# Fitting a minibinder to an Archaeoglobales NUDIX hydrolase

The binder covers a largely hydrophobic stretch of beta sheet on a NUDIX hydrolase from Archaeoglobales, along with a neighboring helix and loops. It has 69 residues and meets this surface with its first and third helices. All structures and binding effects here are computed, not measured, and may be mistaken.

Target sequence: MREHSEKPLVGVGALIIKDNKVLLVKRANEPNKGKWSIPGGVVKLGESLIDALKREIIEETGLEINVLDVACVSEEIVKDYESIKFHYVIIDFFAEVVGGELKVGSDAEEARWVSFDELDDLEIVEFVKKLIENVRLEKRKIYLK

Starting binder: GGNFDFSEDDRYEMEALLSLLSEEDEDKFREYAREHGYNIYGDFESPKDFAVYFARFAIKLHNEREAQQ

A model of the two together, with the target as the first chain:
């Protein structure tokens, strides 16, 4: 009866940096509606991580990407009263643009290249801001917090 | 080891990732993991280490299949 609710959901995201800019999308939905984050979404049943990521990026931004290496692994657990409502494992990947033209797609209000100097001018999801800073400082290839 | 984040939820995370693979690809991942000194379900130090190797395997498998097409 509730078989599908017993497994965590898998999320994917793309950290795309080009010419000292990072590709960000403005979230259209809660949580964090109106805040900026890296593009991505939930992996569908029967979908590979890489196919899911490529699908989400083209749907949200119009861009085609090549996936490079893992950038970050994180988790999010959402509780409702005394039970776990949702459990996410999220894998973010370094990626590079190989085609397409940037345009706003479904599930995002805006999509744009944001220079590192502009990051403090935007309301960015806190974890994403920390991830970007870690990459800028070249401290770690993979962020595992 | 690394018990800080290792729980029943951690095991469910690993199972959720594995469920994305066909039986054939799961066997390939088990071999891939063994080559890096891991045995699925018992030998990973943390679920994040598992997820890193799983993600890298997914990239490898994808690239191999693209090269065949």
């Amino acid at each position: 009866m509730r078989e599908h609710s017993e497994k965590p959901l898998v999320g994917v995201g793309a950290l795309i940096i080009k010419d000292n800019k990072v590709l960000l999308v403005k979230r259209a939905n809660e949580p964090n509606k109106g805040k900026w984050s890296i593009p991505g979404g939930v992996v569908k049943l029967g979908e590979s991580l890489i196919d899911a990521l490529k699908r989400e990026i083209i749907e949200e931004t119009g861009l085609e990407i090549n996936v490079l290496d893992v950038a970050c692994v994180s988790e999010e657990i959402v509780k409702d009263y005394e039970s776990i409502k949702f459990h996410y494992v999220i894998i973010d990947f370094f990626a590079e643009v190989v085609g397409g033209e940037l345009k706003v797609g479904s599930d995002a209000e805006e999509a744009r290249w944001v220079s590192f100097d502009e990051l403090d001018d935007l309301e960015i999801v806190e974890f994403v801001k920390k991830l970007i800073e870690n990459v800028r400082l070249e401290k770690r290839k993979i962020y595992l917090k | 080891g690394g018990n800080f984040d290792f729980s029943e939820d951690d095991r469910y995370e690993m199972e959720a990732l594995l469920s994305l693979l066909s039986e054939e690809d799961e066997d390939k991942f088990r071999e891939y993991a063994r080559e890096h000194g891991y045995n699925i379900y018992g030998d990973f130090e943390s679920p994040k280490d598992f997820a890193v190797y799983f993600a890298r395997f997914a990239i490898k498998l994808h690239n191999e299949r693209e090269a065949q097409q």

Each candidate mutates the baseline, the best design so far, and is compared with it. Residues belong to the binder unless labeled as the target's.

## Candidate 1

L17K + R56K is predicted to bind much worse. In the baseline, L17 on helix 1 rests against target V10, and R56 on helix 3 forms a salt bridge with target D69. The model cannot place the variant reliably. Lysine preserves the charge at 56, so a new charge beside valine is the likelier problem, though neither mutation is isolated.

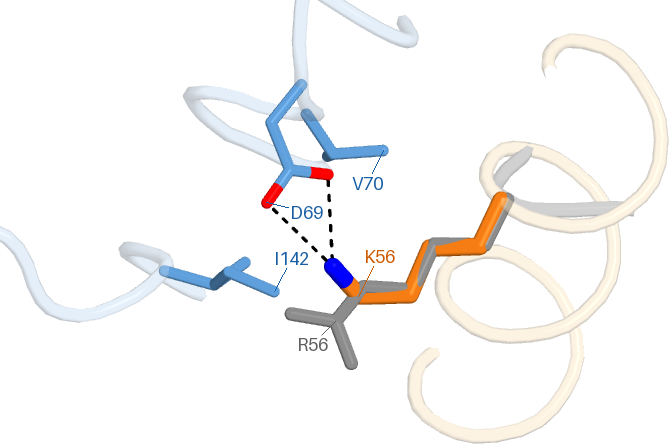
R56K near target D69, V70 and I142, with the old side chain gray, the new one orange and target residues blue. Throughout, dashed lines are the polar contacts of just the one model drawn; only those that persist from model to model count as bonds in the text.

## Candidate 2

D10E + A16L + A55S is computed to be unfavorable. Position 10 makes no lasting contact either way, while L16 extends from target P8 to V10 and V89. On helix 3, A55 nestles among target V70, I91 and F93, but serine keeps only F93. A hydroxyl may suit that greasy patch poorly.

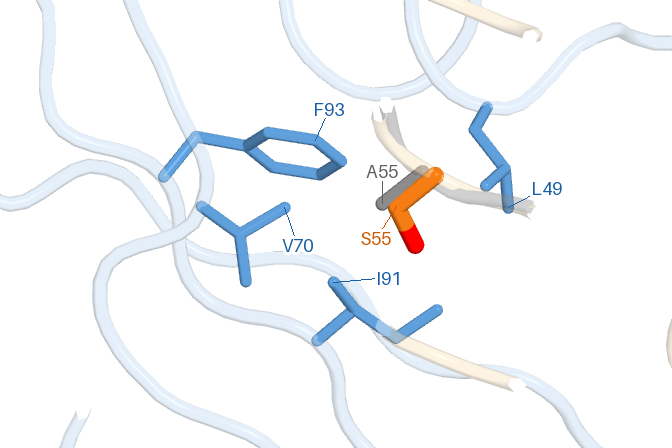
A55S with target L49, V70, I91 and F93.

## Candidate 3

By the model, E13N + R56M is much less likely to bind. Asparagine on helix 1 keeps the hydrogen bond to target H87 and replaces a like-charge encounter with target E75 with another hydrogen bond, which looks helpful. Methionine, however, gives up the bridge to target D69 and only grazes V70, plausibly the greater cost.

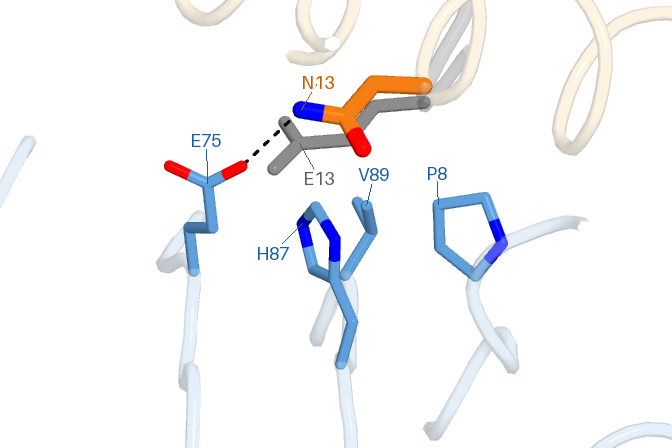
E13N with target P8, E75, H87 and V89.

## Candidate 4

D10H + L17A + V52W is predicted to bind far worse, and its placement is uncertain. D10 has no stable partner to lose. Alanine shortens the side chain that meets target V10, while tryptophan adds bulk where V52, on helix 3, meets target I142. A gap, crowding or both could be responsible.

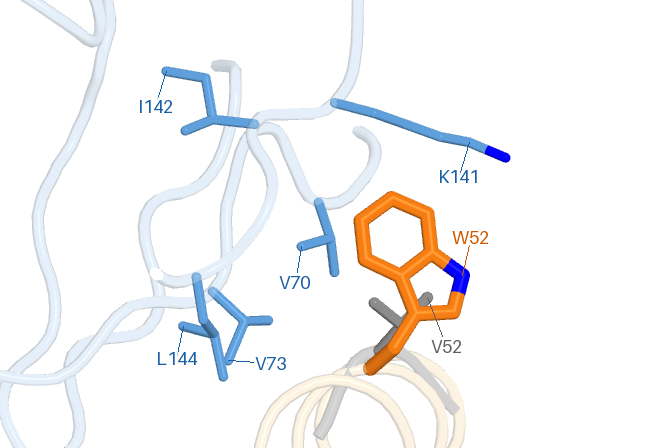
V52W with target V70, V73, K141, I142 and L144.

## Candidate 5

The model finds E13Y + F54I strongly unfavorable. Tyrosine lies against target E75 and V89 but loses the hydrogen bond to H87. Isoleucine no longer reaches target L49 as the ring of F54 does, and L17 loses target V10. Both helices thus give up contacts, which may explain the drop.

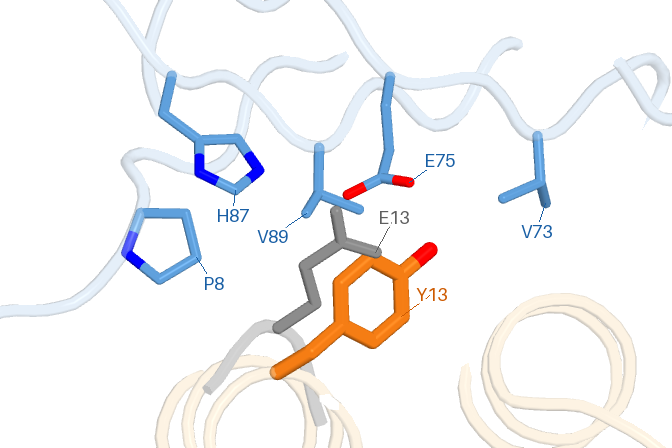
E13Y with target P8, V73, E75, H87 and V89.

## Candidate 6

With A33L + K48E + R56A, binding is predicted to be much worse, and no dependable pose emerges. A33, on helix 2, is off the interface. In the baseline, K48 lies along target V73 and L144 and hydrogen-bonds to the L144 backbone. Reversing its charge while removing the arginine that pairs with target D69 probably undermines helix 3's hold.

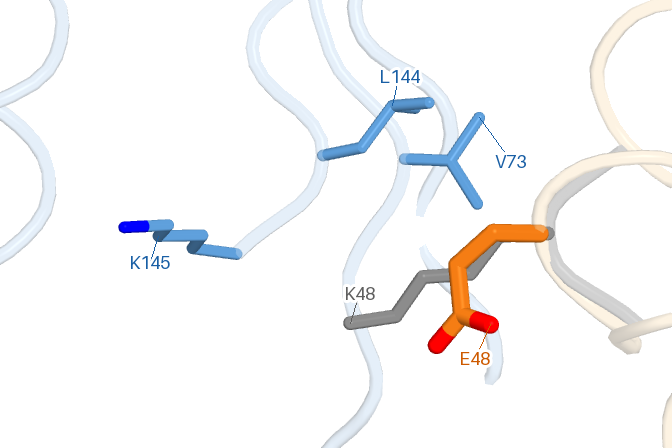
K48E laid onto the baseline pose, with target V73, L144 and K145.

## Candidate 7

Y12I + V52T leaves predicted binding about the same, so the baseline stays. Isoleucine touches target P8 just as tyrosine does. Threonine, shaped like valine but more polar, loses target I142 and merely brushes V70, V73 and L144. Neither the aromatic ring nor the I142 contact appears essential.

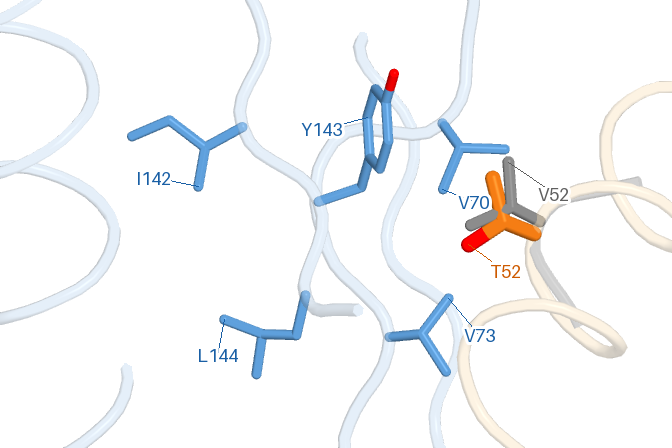
V52T with target V70, V73, I142, Y143 and L144.

## Candidate 8

L17Q + I59Q + H62Y is far less likely to bind, according to the model, which settles on no trustworthy arrangement. Glutamines bring polar amides to where L17 meets target V10 and I59 meets target V67, D69 and F93. Tyrosine replaces a histidine that touches target I50 and hydrogen-bonds to K54. Any of these could contribute.

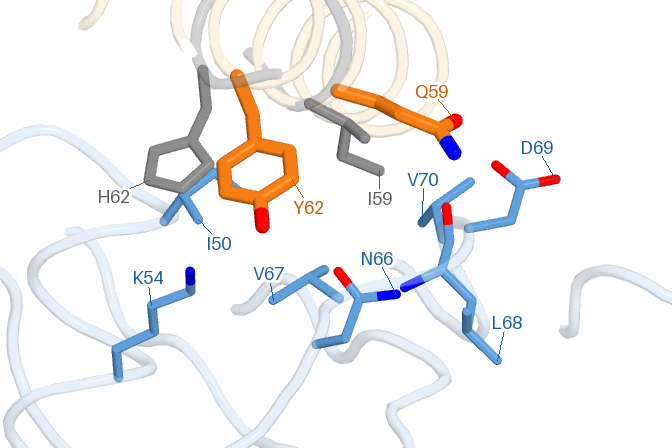
I59Q and H62Y laid onto the baseline pose, with target I50, K54, N66, V67, L68, D69 and V70.

## Candidate 9

L20M + A51T is computed to be highly unfavorable. In the baseline, L20 on helix 1 fits among target V10, V43 and L49, and A51 on helix 3 sits against target V73. The variant has no reliable pose to inspect, but such a loss from modest substitutions suggests that at least one site is particular about shape.

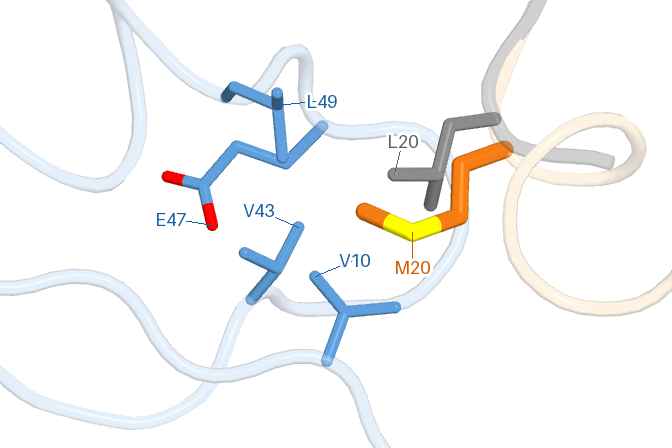
L20M laid onto the baseline pose, with target V10, V43, E47 and L49.

## Candidate 10

E13K + A58S + R65K is predicted to bind much worse. Lysine 13 gains a salt bridge with target E75 but loses the hydrogen bond to H87. S58 keeps target L49, and position 65 stays unengaged. The binder also shifts, and A55 loses target I91. An attractive charge pair does not guarantee a better overall fit.

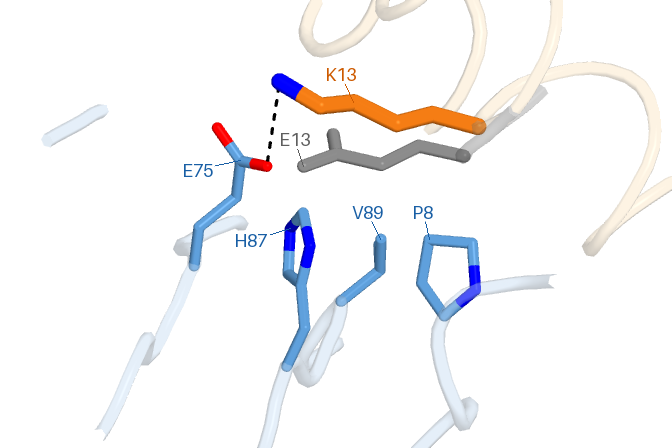
E13K with target P8, E75, H87 and V89.

## Candidate 11

The model rates Y12T + F54W much less likely to bind and cannot position it with confidence. The original side chains touch target P8 and L49, respectively. Since position 12 accepts isoleucine in candidate 7, suspicion falls more on tryptophan, whose larger ring may not fit beside target L49.

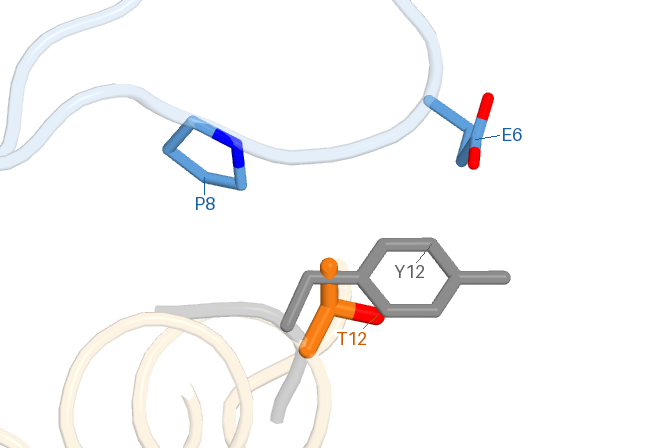
Y12T with target E6 and P8.

## Candidate 12

L17F + A55M + R56I is computed to be very unfavorable, with no clear docking position. Larger side chains replace L17, beside target V10, and A55, against target V70, I91 and F93. Isoleucine cannot form the salt bridge to target D69. Extra hydrophobic bulk may simply lack room here, although the lost charge is another explanation.

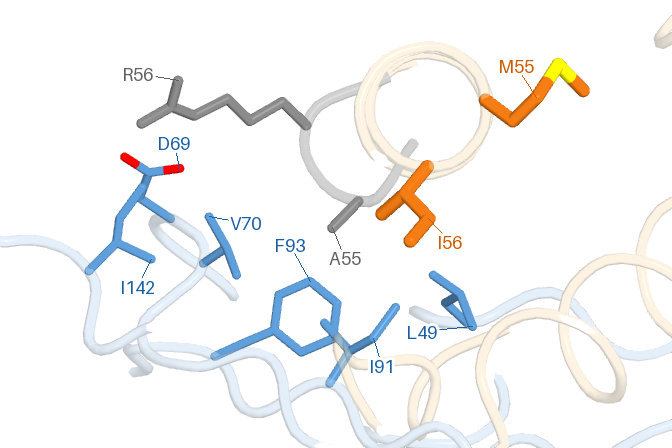
A55M and R56I laid onto the baseline pose, with target L49, D69, V70, I91, F93 and I142.

## Candidate 13

Y12E + P47F is predicted to bind better and becomes the baseline. Glutamate maintains the contact with target P8. On helix 3, P47 has no steady partner, whereas phenylalanine reaches target V89. L17 also gains target I91, and K48 hydrogen-bonds to the backbone of target K145. Covering more of the hydrophobic sheet is a plausible reason, though the mutations are not separated.

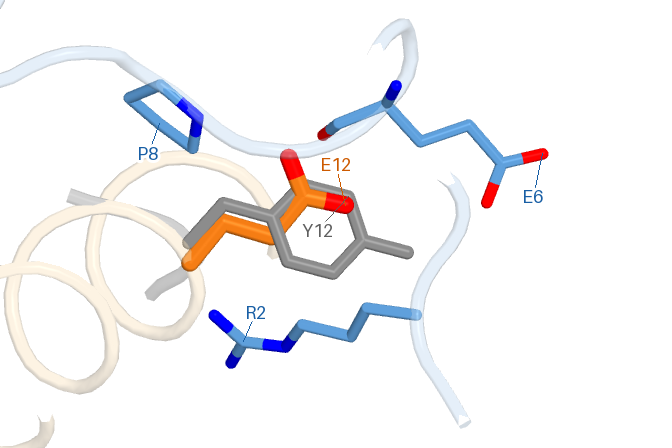
Y12E with target R2, E6 and P8.

## Candidate 14

Against this new baseline, E12H + E15D is less likely to bind, by the model. Histidine keeps target P8 and adds a hydrogen bond to the backbone of target E6. Position 15 remains unengaged, while H62 loses its packing against target K54. These contacts do not clearly explain the decline, though aspartate generally favors helices less than glutamate.

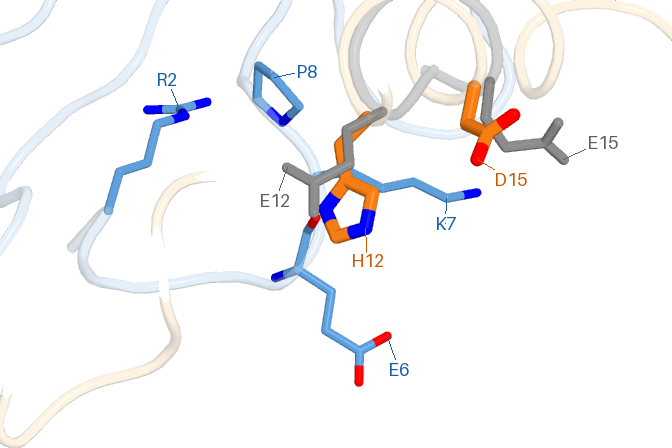
E12H and E15D with target R2, E6, K7 and P8.

## Candidate 15

Predicted binding is far worse for E13K + N39E + A55G, and the pose is unresolved. N39 is a loop residue with no stable target contact. Lysine again replaces the glutamate bonded to target H87. Glycine removes the methyl group facing target V70 and F93, and may also loosen helix 3.

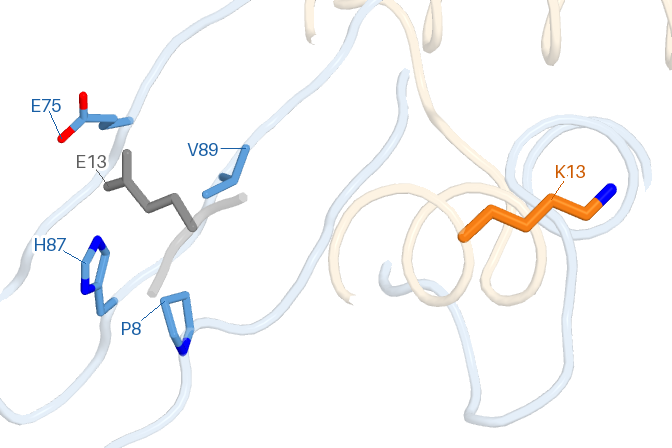
E13K laid onto the baseline pose, with target P8, E75, H87 and V89.

## Candidate 16

A16W + L20E is computed to be strongly unfavorable, leaving no credible pose. Tryptophan puts a large ring where A16 sits close to target P8. Glutamate brings a charge to where L20 meets target V43 and L49. Crowding and the cost of burying a carboxylate are both reasonable suspects.

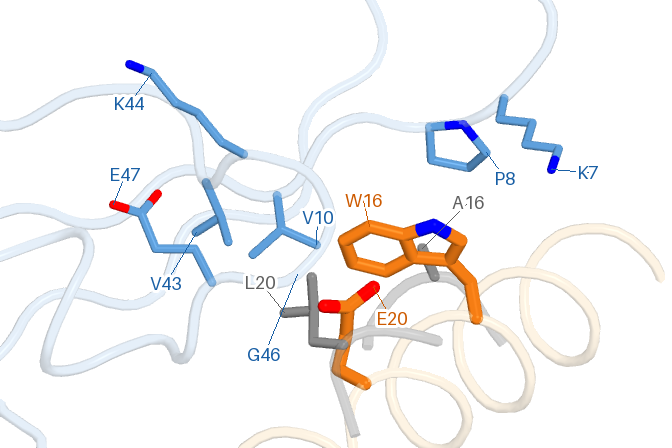
L20E and A16W with target K7, P8, V10, V43, K44, G46 and E47.

## Candidate 17

E12A + A33L + A58S is more likely to bind, by the model, and is carried forward as the baseline. Alanine still touches target P8, and S58 adds target I50 to its contact with L49. L33 stays off the interface, so any effect is probably indirect. A33L and A58S each appear in a much poorer candidate (6 and 10), so a combination's outcome need not describe each member.

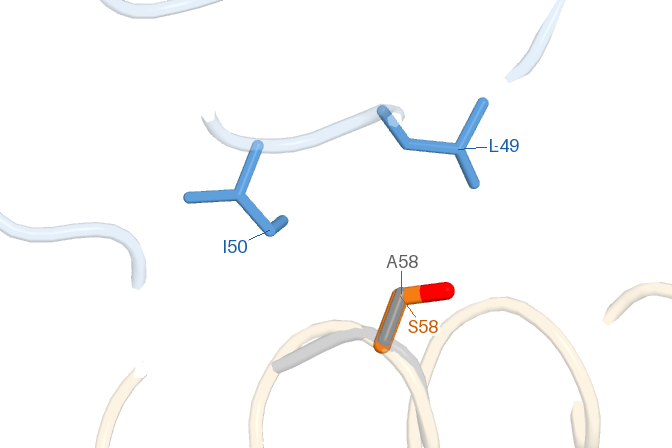
A58S with target L49 and I50.

## Candidate 18

E13A + K48I is predicted to bind about as well as the baseline, which is retained. Alanine gives up the hydrogen bond to target H87 but also removes the like charge near E75. Isoleucine keeps target V73 and L144 without the backbone bond to K145, and E66 loses its salt bridge with target K54. These polar contacts seem dispensable here, or their loss is offset.

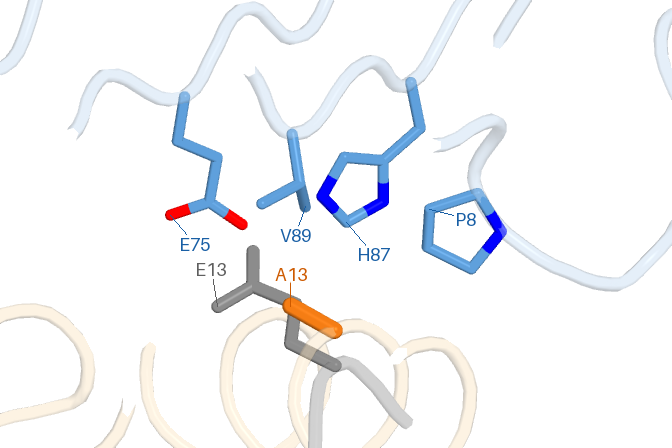
E13A with target P8, E75, H87 and V89.

## What the predictions favor

The best design is candidate 17, which differs from the start by Y12A + A33L + P47F + A58S. It is predicted to bind far better than the starting binder, with a confidently modeled interface.

Final binder: GGNFDFSEDDRAEMEALLSLLSEEDEDKFREYLREHGYNIYGDFESFKDFAVYFARFSIKLHNEREAQQ

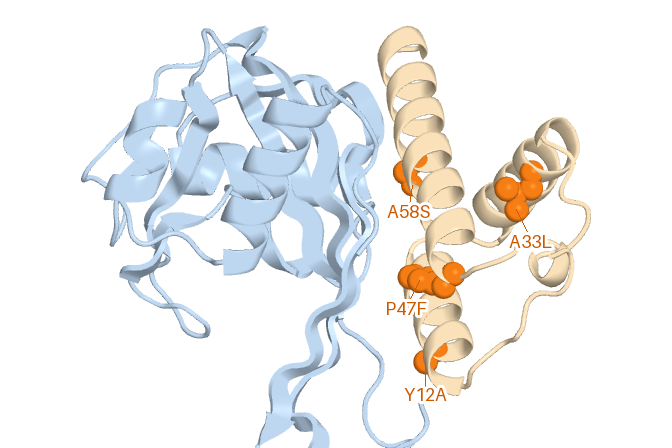
The final complex, with the target pale blue, the binder pale orange and side chains that differ from the start shown as orange spheres.

Because mutations come in groups, each position's preference is an inference. The predictions favor a closely fitted hydrophobic center: L17 against target V10 and I91, L20 against V43 and L49, F47 against V89, F54 against L49, and I59 against V67 and F93. Small side chains suit the close approaches, with A16 at target P8, A51 at V73, A55 at V70 and F93, and S58 at L49 and I50.

Around that center, the predictions favor keeping R56 paired with target D69, and H62 beside target I50 and K54. Positions 12, 13, 48 and 52 allow some variation, although E13K, K48E and V52W appear only in much poorer candidates. Avoid charged or polar replacements for the central leucines and isoleucine, extra bulk at the tight sites, and trading away hydrophobic fit for a new hydrogen bond or salt bridge.